# Varying an antibody Fv against a bacterial virulence factor domain

A tryptophan on one strand of the target, a bacterial virulence factor domain-containing protein, forms a hydrophobic patch with a helical tyrosine and leucine. The starting antibody Fv was modelled against this patch. All structures and binding changes here were predicted by computation, not observed in experiments.

Target sequence: MAEYKILYWKDIPAQIKVFEGRRPISYPLPTIFQEEIDRIAMEQGILDSNKYLEYWHWTERAERNGTAAEVINALVKEFEEKFPNL

Starting Fv: VH: QVQLVQSGAEVKKPGASVKVSCKASGYDFARYVMNWVRQATGQGLEWMGGMVPLIDVTGYAQKFQGRVTMTTNTAISTAYMELSSLRSEDTAVYYCVRKKFGPKPSEWGDEFQPWGQGTLVTVSS VL: QSVLTQPPSASGTPGQRVTISCSGSSSNIGSYYVSWYQQLPGTAPKLLIYSNNKRPSGVPDRFSGSKSGTSASLAIGGLQSEDEADYYCAAFDSRNPLFWVFGGGTRLTVL

Predicted starting complex, target first:
């Protein structure tokens, strides 16, 4: 069992944090996710630093079977399947 | 005035850890990226990582993954960088430096200012 | 090994114009803003140019920046003896929202 949470900007994932032992492991998603966040921010005129910052949020902790590496790999694959046109 | 004031010089033995502090004033500490950049004697600048305190997001250069921890105490507007398993090649001046946090397509997010005064960390036997 | 490549040194005489190059790739300079830093001996770096070509308050207009493709350039017109310093470019790299790279630095000597 590994606990994890996801960093989103609006509904676009950017980073996975996995809790295994004392120190969490932070794993940034492939760069195309950040590129999409930037594209949408520009398209929607979200150029003010305070407003941009307000859309960043972590999910609540969740659990999944597997090691930290297995959980990260599964989540990345699931996000890539959910956002296939990136 | 926006200021960053760092803790004093440190002398450490190989294998030890060091924790450098950076006290900020004059701006909304939690909403800006606090970055750490080091410079070995006679060498260039090396970005180590950064953190946005308000949302607890960090990014570390791959070279330092597993050895560096960046934390903050927002109540006293102070950032910390801890580097573990020190080696002689970690001897450097360590700077904290502020940057705005925002999307890339516009005029923000690329100016590192102000810089702290630097903290010399010497790693020797 | 620096991701952004700068010449290790440059030189000029007072009154001349000197340029310092910074070469990167499409993942950094090609897609994102470039900033420049001046470091006088024994001091912390100081922001000189941001967003490719903008000067912060207090930086003389003889300092200018430009960007073309995957390369950037810092120009110093009317060179003065106090311009003798190390100069660094910096840019975002597209790996995550916080990742940054600096050039290896250029030592400018005023003859």
């Amino acid at each position: 069992m590994a606990e994890y949470k996801i960093l989103y900007w609006k509904d676009i994932p950017a980073q996975i944090k996995v809790f295994e032992g004392r120190r969490p492991i932070s794993y940034p998603l492939p760069t195309i996710f950040q590129e999409e966040i930037d594209r949408i921010a520009m398209e929607q005129g979200i150029l003010d630093s305070n407003k941009y910052l307000e859309y960043w949020h972590w999910t609540e902790r969740a659990e999944r079977n597997g090691t930290a590496a297995e959980v990260i790999n599964a989540l990345v694959k699931e996000f890539e399947e959910k956002f296939p046109n990136l | 005035q926006v200021q960053l004031v760092q803790s004093g010089a440190e002398v450490k033995k190989p294998g030890a850890s060091v924790k450098v502090s950076c006290k900020a004033s004059g701006y909304d500490f939690a909403r800006y990226v606090m970055n750490w950049v080091r410079q070995a004697t006679g060498q260039g600048l090396e970005w180590m990582g950064g953190m946005v305190p308000l949302i607890d997001v960090t990014g570390y250069a791959q070279k330092f993954q597993g050895r560096v921890t960046m934390t903050t105490n927002t109540a006293i507007s102070t950032a910390y960088m801890e580097l573990s398993s020190l080696r002689s090649e970690d001897t450097a001046v360590y700077y904290c430096v502020r940057k705005k946090f925002g999307p890339k397509p516009s005029e923000w997010g690329d100016e590192f200012q102000p810089w702290g005064q630097g903290t010399l960390v010497t790693v020797s036997s | 090994q620096s991701v952004l490549t700068q010449p290790p040194s440059a030189s000029g005489t007072p009154g001349q114009r000197v340029t310092i190059s910074c070469s990167g790739s499409s993942s950094n300079i090609g897609s994102y803003y470039v900033s420049w830093y001046q470091q006088l001996p024994g001091t912390a770096p100081k922001l000189l140019i941001y967003s490719n070509n903008k000067r912060p308050s207090g930086v003389p207009d003889r300092f200018s920046g430009s960007k073309s493709g995957t390369s950037a350039s810092l120009a110093i017109g009317g060179l003065q003896s106090e311009d003798e310093a190390d100069y660094y470019c910096a840019a975002f790299d597209s790996r995550n929202p916080l990742f940054w790279v600096f050039g290896g630095g250029t030592r400018l000597t005023v003859l």

Numbering is sequential along each chain rather than by an antibody scheme. Antibody residues carry VH or VL; all others are the target's.

Initially, VH Ile55 and VH Phe101 both lay against Leu53 and Trp56, VH Asp56 paired with Lys17, and CDR-H3 reached across to Asp38 and Met42. Each variant was made from, and compared with, the best design so far, called the incumbent.

## VH Lys104Arg

With VH Lys104Arg in CDR-H3, the modelled interface improved, and the variant became the incumbent. Lysine had simply rested against Asp38; arginine added a salt bridge to it and also touched Gln34. Its broad guanidinium group probably reached the carboxylate more easily.

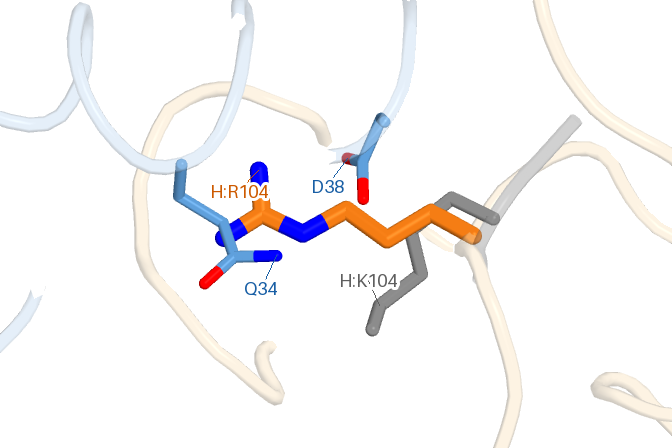
VH Lys104Arg, with the old side chain gray, the new one orange, and target residues Gln34 and Asp38 blue. In every panel, a dashed line is a polar contact in that particular model; the description keeps to bonds found in a majority of the models.

## VH Ile55Leu + Asp56Gly

The CDR-H2 pair VH Ile55Leu + Asp56Gly was far inferior by the score and was discarded. The isoleucine had contacted Leu53 and Trp56 and made a backbone hydrogen bond to Trp58, while the aspartate paired with Lys17. The variant could not be placed reliably, so its contacts are unknown. Lost charge or a looser loop may have contributed.

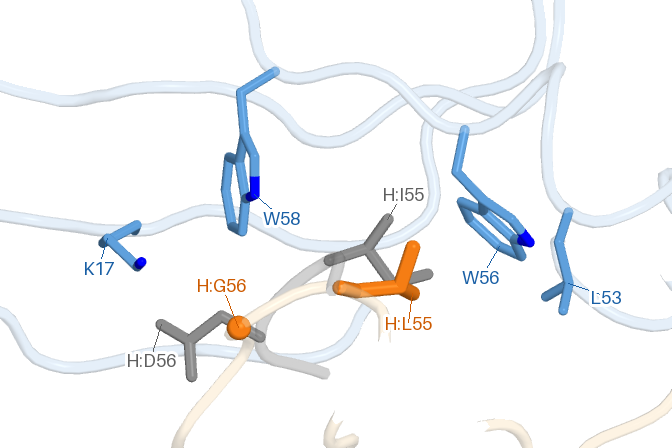
VH Ile55Leu + Asp56Gly with Lys17, Leu53, Trp56 and Trp58.

## VH Pro105Arg + Phe112Asp

VH Pro105Arg + Phe112Asp, both in CDR-H3, gave an expected stronger binder and the new incumbent. Arginine lay against Asp38 and Met42 as proline had, and VH position 112 made no lasting target contact either way. Elsewhere, VL Tyr32 gained a hydrogen bond to Asp38 and VH Gln65 one to the Ser26 backbone, while VH Phe101 lost its bond to Ser49. The loop may have resettled, but neither mutation can be credited alone.

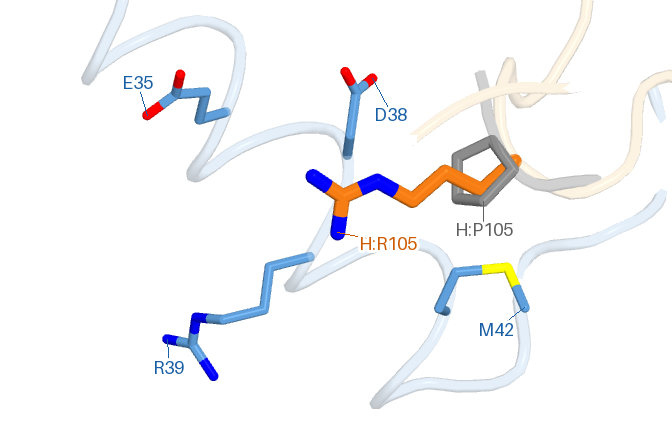
VH Pro105Arg beside Glu35, Asp38, Arg39 and Met42.

## VH Pro103Glu + Arg105Tyr

After VH Pro103Glu + Arg105Tyr, the modelled interface deteriorated, so the incumbent stayed. Proline had nestled against Leu47 and Tyr52, whereas glutamate only grazed Leu47 and Ser49. The new tyrosine hydrogen-bonded to Asp38 and reached Leu47, but VH Arg104 left Gln34. Losing the proline's nonpolar packing may have outweighed the gains.

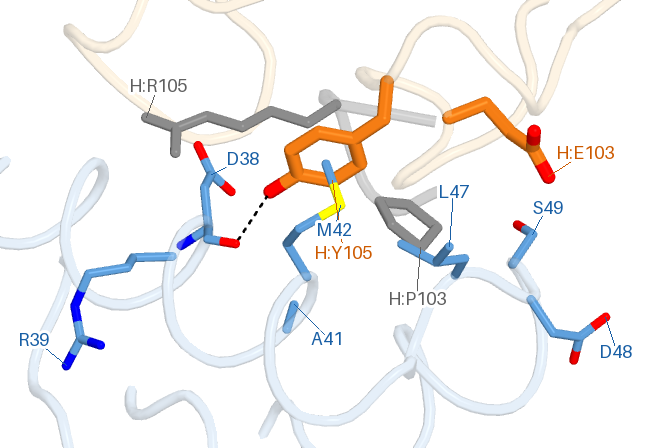
VH Pro103Glu + Arg105Tyr near Asp38, Met42, Leu47 and Ser49.

## VH Pro103Gly + Glu107Ser

VH Pro103Gly + Glu107Ser scored about level with the incumbent and was not kept. Glycine only skimmed Ile46, Leu47 and Tyr52, and VH position 107 had no stable contact before or after. VH Trp108 settled onto Leu47 and hydrogen-bonded to its backbone, perhaps compensating for the missing proline ring.

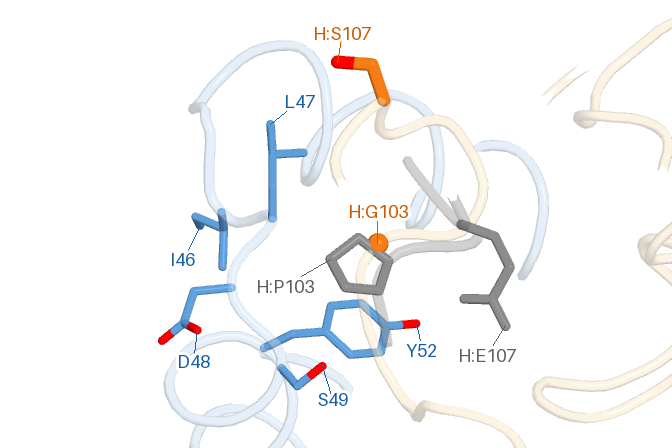
VH Pro103Gly + Glu107Ser with Ile46, Leu47 and Tyr52.

## VH Ile55Phe + Gly102Asn

A weaker binder was predicted for VH Ile55Phe + Gly102Asn, which was dropped. Phenylalanine preserved the contacts with Leu53, Trp56 and Trp58, and asparagine, like glycine, hardly met Ser49 and Tyr52. Among other shifts, however, VH Arg104 lost its salt bridge to Asp38, so the added bulk may have acted indirectly.

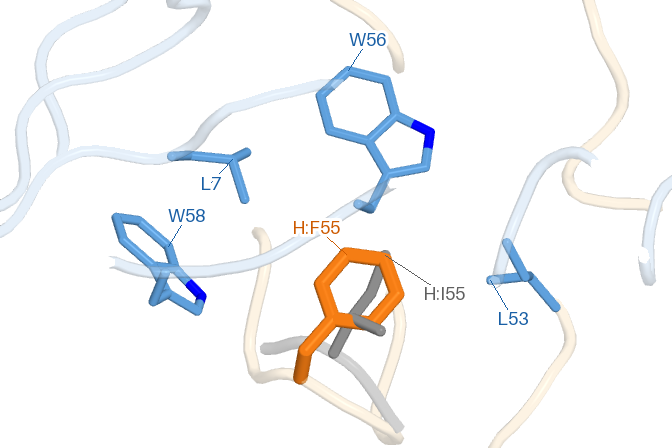
VH Ile55Phe among Leu7, Leu53, Trp56 and Trp58.

## VH Val52Phe + Arg105Leu

VH Val52Phe + Arg105Leu left the modelled interface about as good as before, and the incumbent stood. In CDR-H2, phenylalanine pressed on Leu53, which valine had only brushed. Leucine took over arginine's contacts with Asp38 and Met42, suggesting that VH position 105 did not strictly need a positive charge.

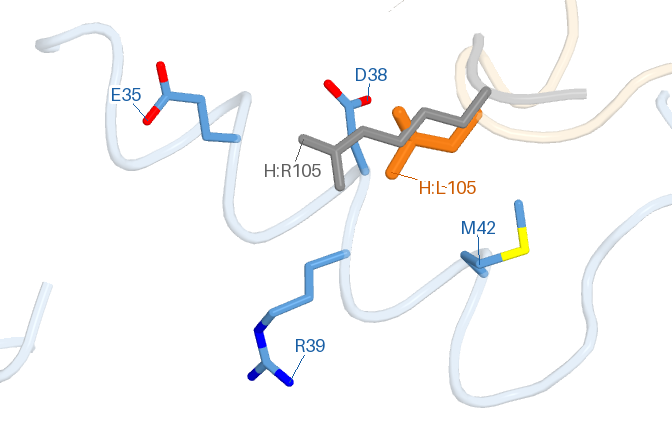
VH Arg105Leu beside Glu35, Asp38, Arg39 and Met42.

## VH Ser106Ala

VH Ser106Ala in CDR-H3 made no appreciable difference to predicted binding and was not adopted. Both small side chains sat against Leu47, so the hydroxyl apparently added little.

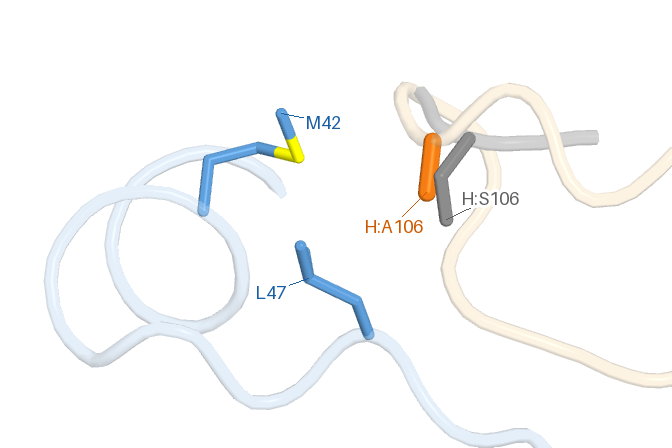
VH Ser106Ala with Met42 and Leu47.

## VH Pro103Lys

The VH Pro103Lys variant was expected to be a much weaker binder and was rejected. Lysine kept Tyr52, traded Leu47 for Ala41 and hydrogen-bonded to the Ile46 backbone. These contacts do not explain so large a loss. A long, charged side chain may have been costly to strip of water in these largely nonpolar surroundings.

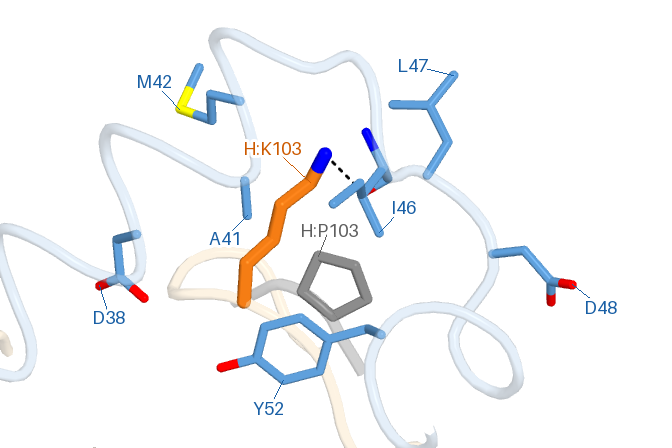
VH Pro103Lys among Ala41, Ile46, Leu47 and Tyr52.

## VH Asp56Ser + Phe101Ser

VH Asp56Ser + Phe101Ser was inferior by the score and was set aside. The salt bridge to Lys17 gave way to a backbone hydrogen bond. VH Ser101 bonded through its backbone to Ser49 but lacked the ring's packing against Tyr52, Leu53 and Trp56. Either the lost ion pair or the uncovered hydrophobic patch could have been responsible.

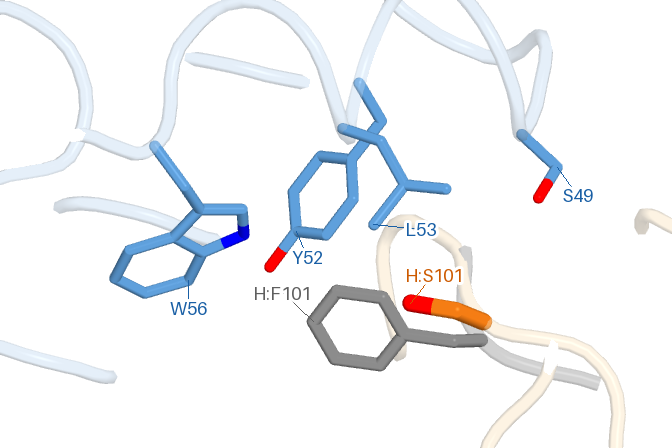
VH Phe101Ser with Ser49, Tyr52, Leu53 and Trp56.

## VL Ser94Arg

With VL Ser94Arg in CDR-L3, the score hardly moved and the incumbent remained. A hydrogen bond to Glu35 became a salt bridge, and arginine also touched Thr31. The cost of desolvating and ordering a flexible side chain may have cancelled the benefit.

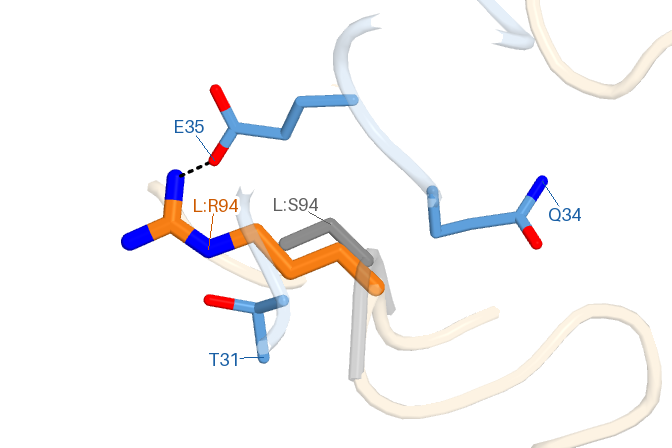
VL Ser94Arg beside Thr31, Gln34 and Glu35.

## VH Leu54Ile

VH Leu54Ile in CDR-H2 was predicted to bind about as well as the incumbent and was not retained. Both isomers leaned on Leu53, a contact that seemed indifferent to where the side chain branched.

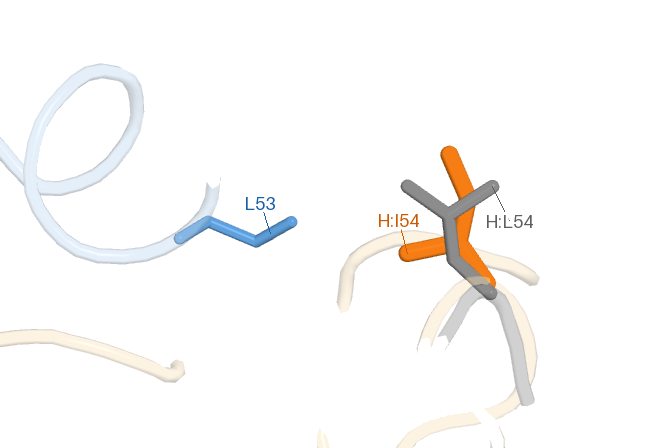
VH Leu54Ile next to Leu53.

## VH Arg105Tyr + VL Tyr32Arg

Combining VH Arg105Tyr + VL Tyr32Arg made the modelled interface deteriorate, and neither was kept. VH Tyr105 held Met42 but not Asp38. In CDR-L1, VL Arg32 lost the packing and hydrogen bond that tyrosine had made with Asp38, and VL Ser94 also lost its bond to Glu35. A positive charge apparently could not stand in for a good fit to these acidic residues, though the mutations' effects cannot be separated.

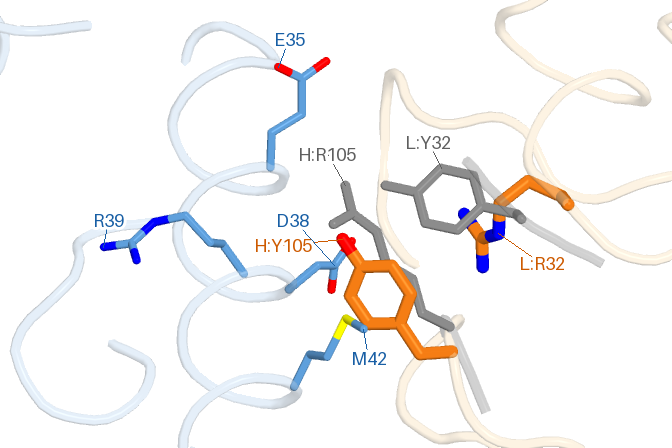
VH Arg105Tyr + VL Tyr32Arg with Glu35, Asp38, Arg39 and Met42.

## VH Val57Leu + Trp108Leu

VH Val57Leu + Trp108Leu was superior by the score and became the incumbent. In CDR-H2, VH Leu57 met Leu7 as valine had. In CDR-H3, VH Leu108 lightly touched Ser49, where tryptophan had lacked a persistent contact. VH Phe101 regained its backbone hydrogen bond to Ser49, while VL Arg95 left Thr31. A snugger fit at Leu7 or a less crowded CDR-H3 could explain the gain.

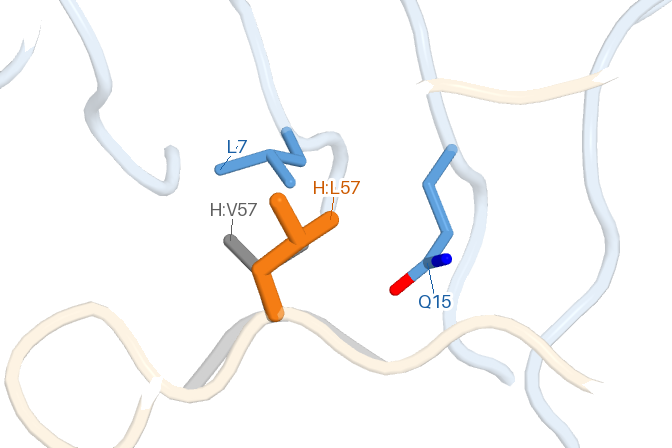
VH Val57Leu beside Leu7 and Gln15.

## VH Asp28Thr + Pro103Ala

Predicted binding was essentially unchanged by VH Asp28Thr + Pro103Ala, so the incumbent stayed. VH position 28, in CDR-H1, made no sustained contact with either side chain. Alanine preserved proline's packing against Leu47 and Tyr52, suggesting that a small nonpolar residue sufficed.

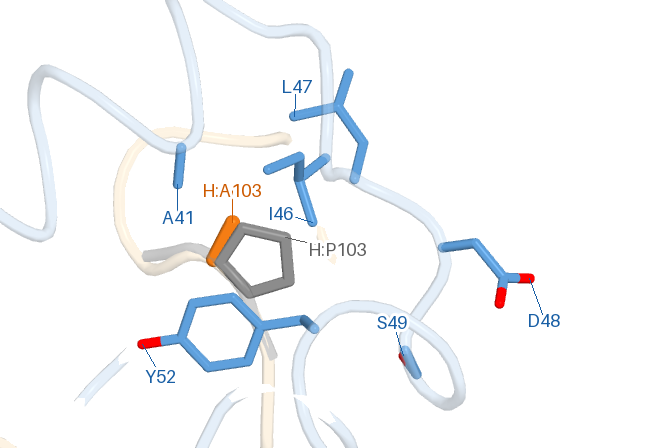
VH Pro103Ala among Ala41, Leu47 and Tyr52.

## The resulting Fv

The best design carried VH Val57Leu + Lys104Arg + Pro105Arg + Trp108Leu + Phe112Asp, with VL unchanged. It was far superior to the start by the score, and its interface was predicted with moderate confidence.

Final Fv: VH: QVQLVQSGAEVKKPGASVKVSCKASGYDFARYVMNWVRQATGQGLEWMGGMVPLIDLTGYAQKFQGRVTMTTNTAISTAYMELSSLRSEDTAVYYCVRKKFGPRRSELGDEDQPWGQGTLVTVSS VL: QSVLTQPPSASGTPGQRVTISCSGSSSNIGSYYVSWYQQLPGTAPKLLIYSNNKRPSGVPDRFSGSKSGTSASLAIGGLQSEDEADYYCAAFDSRNPLFWVFGGGTRLTVL

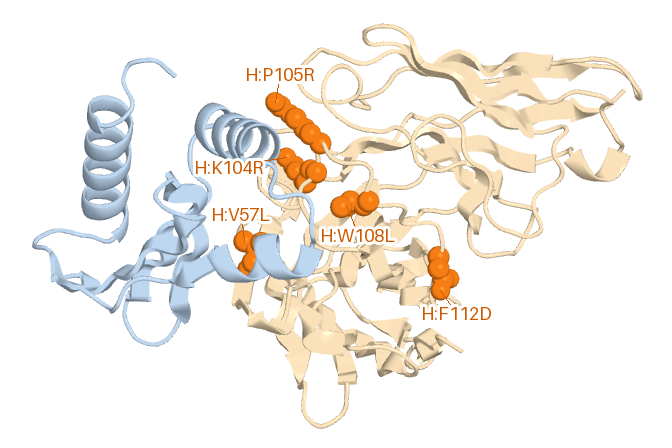
The whole final complex, with the target pale blue, the Fv pale orange and side chains that differ from the start as orange spheres.

## What this target wants from a binder

The predictions favored hydrophobic cover for Tyr52, Leu53 and Trp56, supplied by aromatic VH Phe101 and aliphatic residues at VH positions 54 and 55. Nearby, they favored keeping acidic VH Asp56 opposite Lys17, and leucine at VH position 57 against Leu7, tested only together with VH Leu108.

At Asp38, the clearest preference was arginine over lysine at VH position 104, the only gain traced to a single mutation. The best design also engaged Asp38 through VL Tyr32 and VH Arg105, although leucine could replace the latter in one paired variant. Against Leu47 and Tyr52, the predictions favored a small residue at VH position 103: proline, with alanine or glycine tolerated in paired variants.

They argued most directly against lysine at VH position 103. On evidence from paired mutations only, they also disfavored glutamate there, tyrosine at VH position 105, and the replacements tried for VH Ile55, VH Asp56, VH Phe101 and VL Tyr32.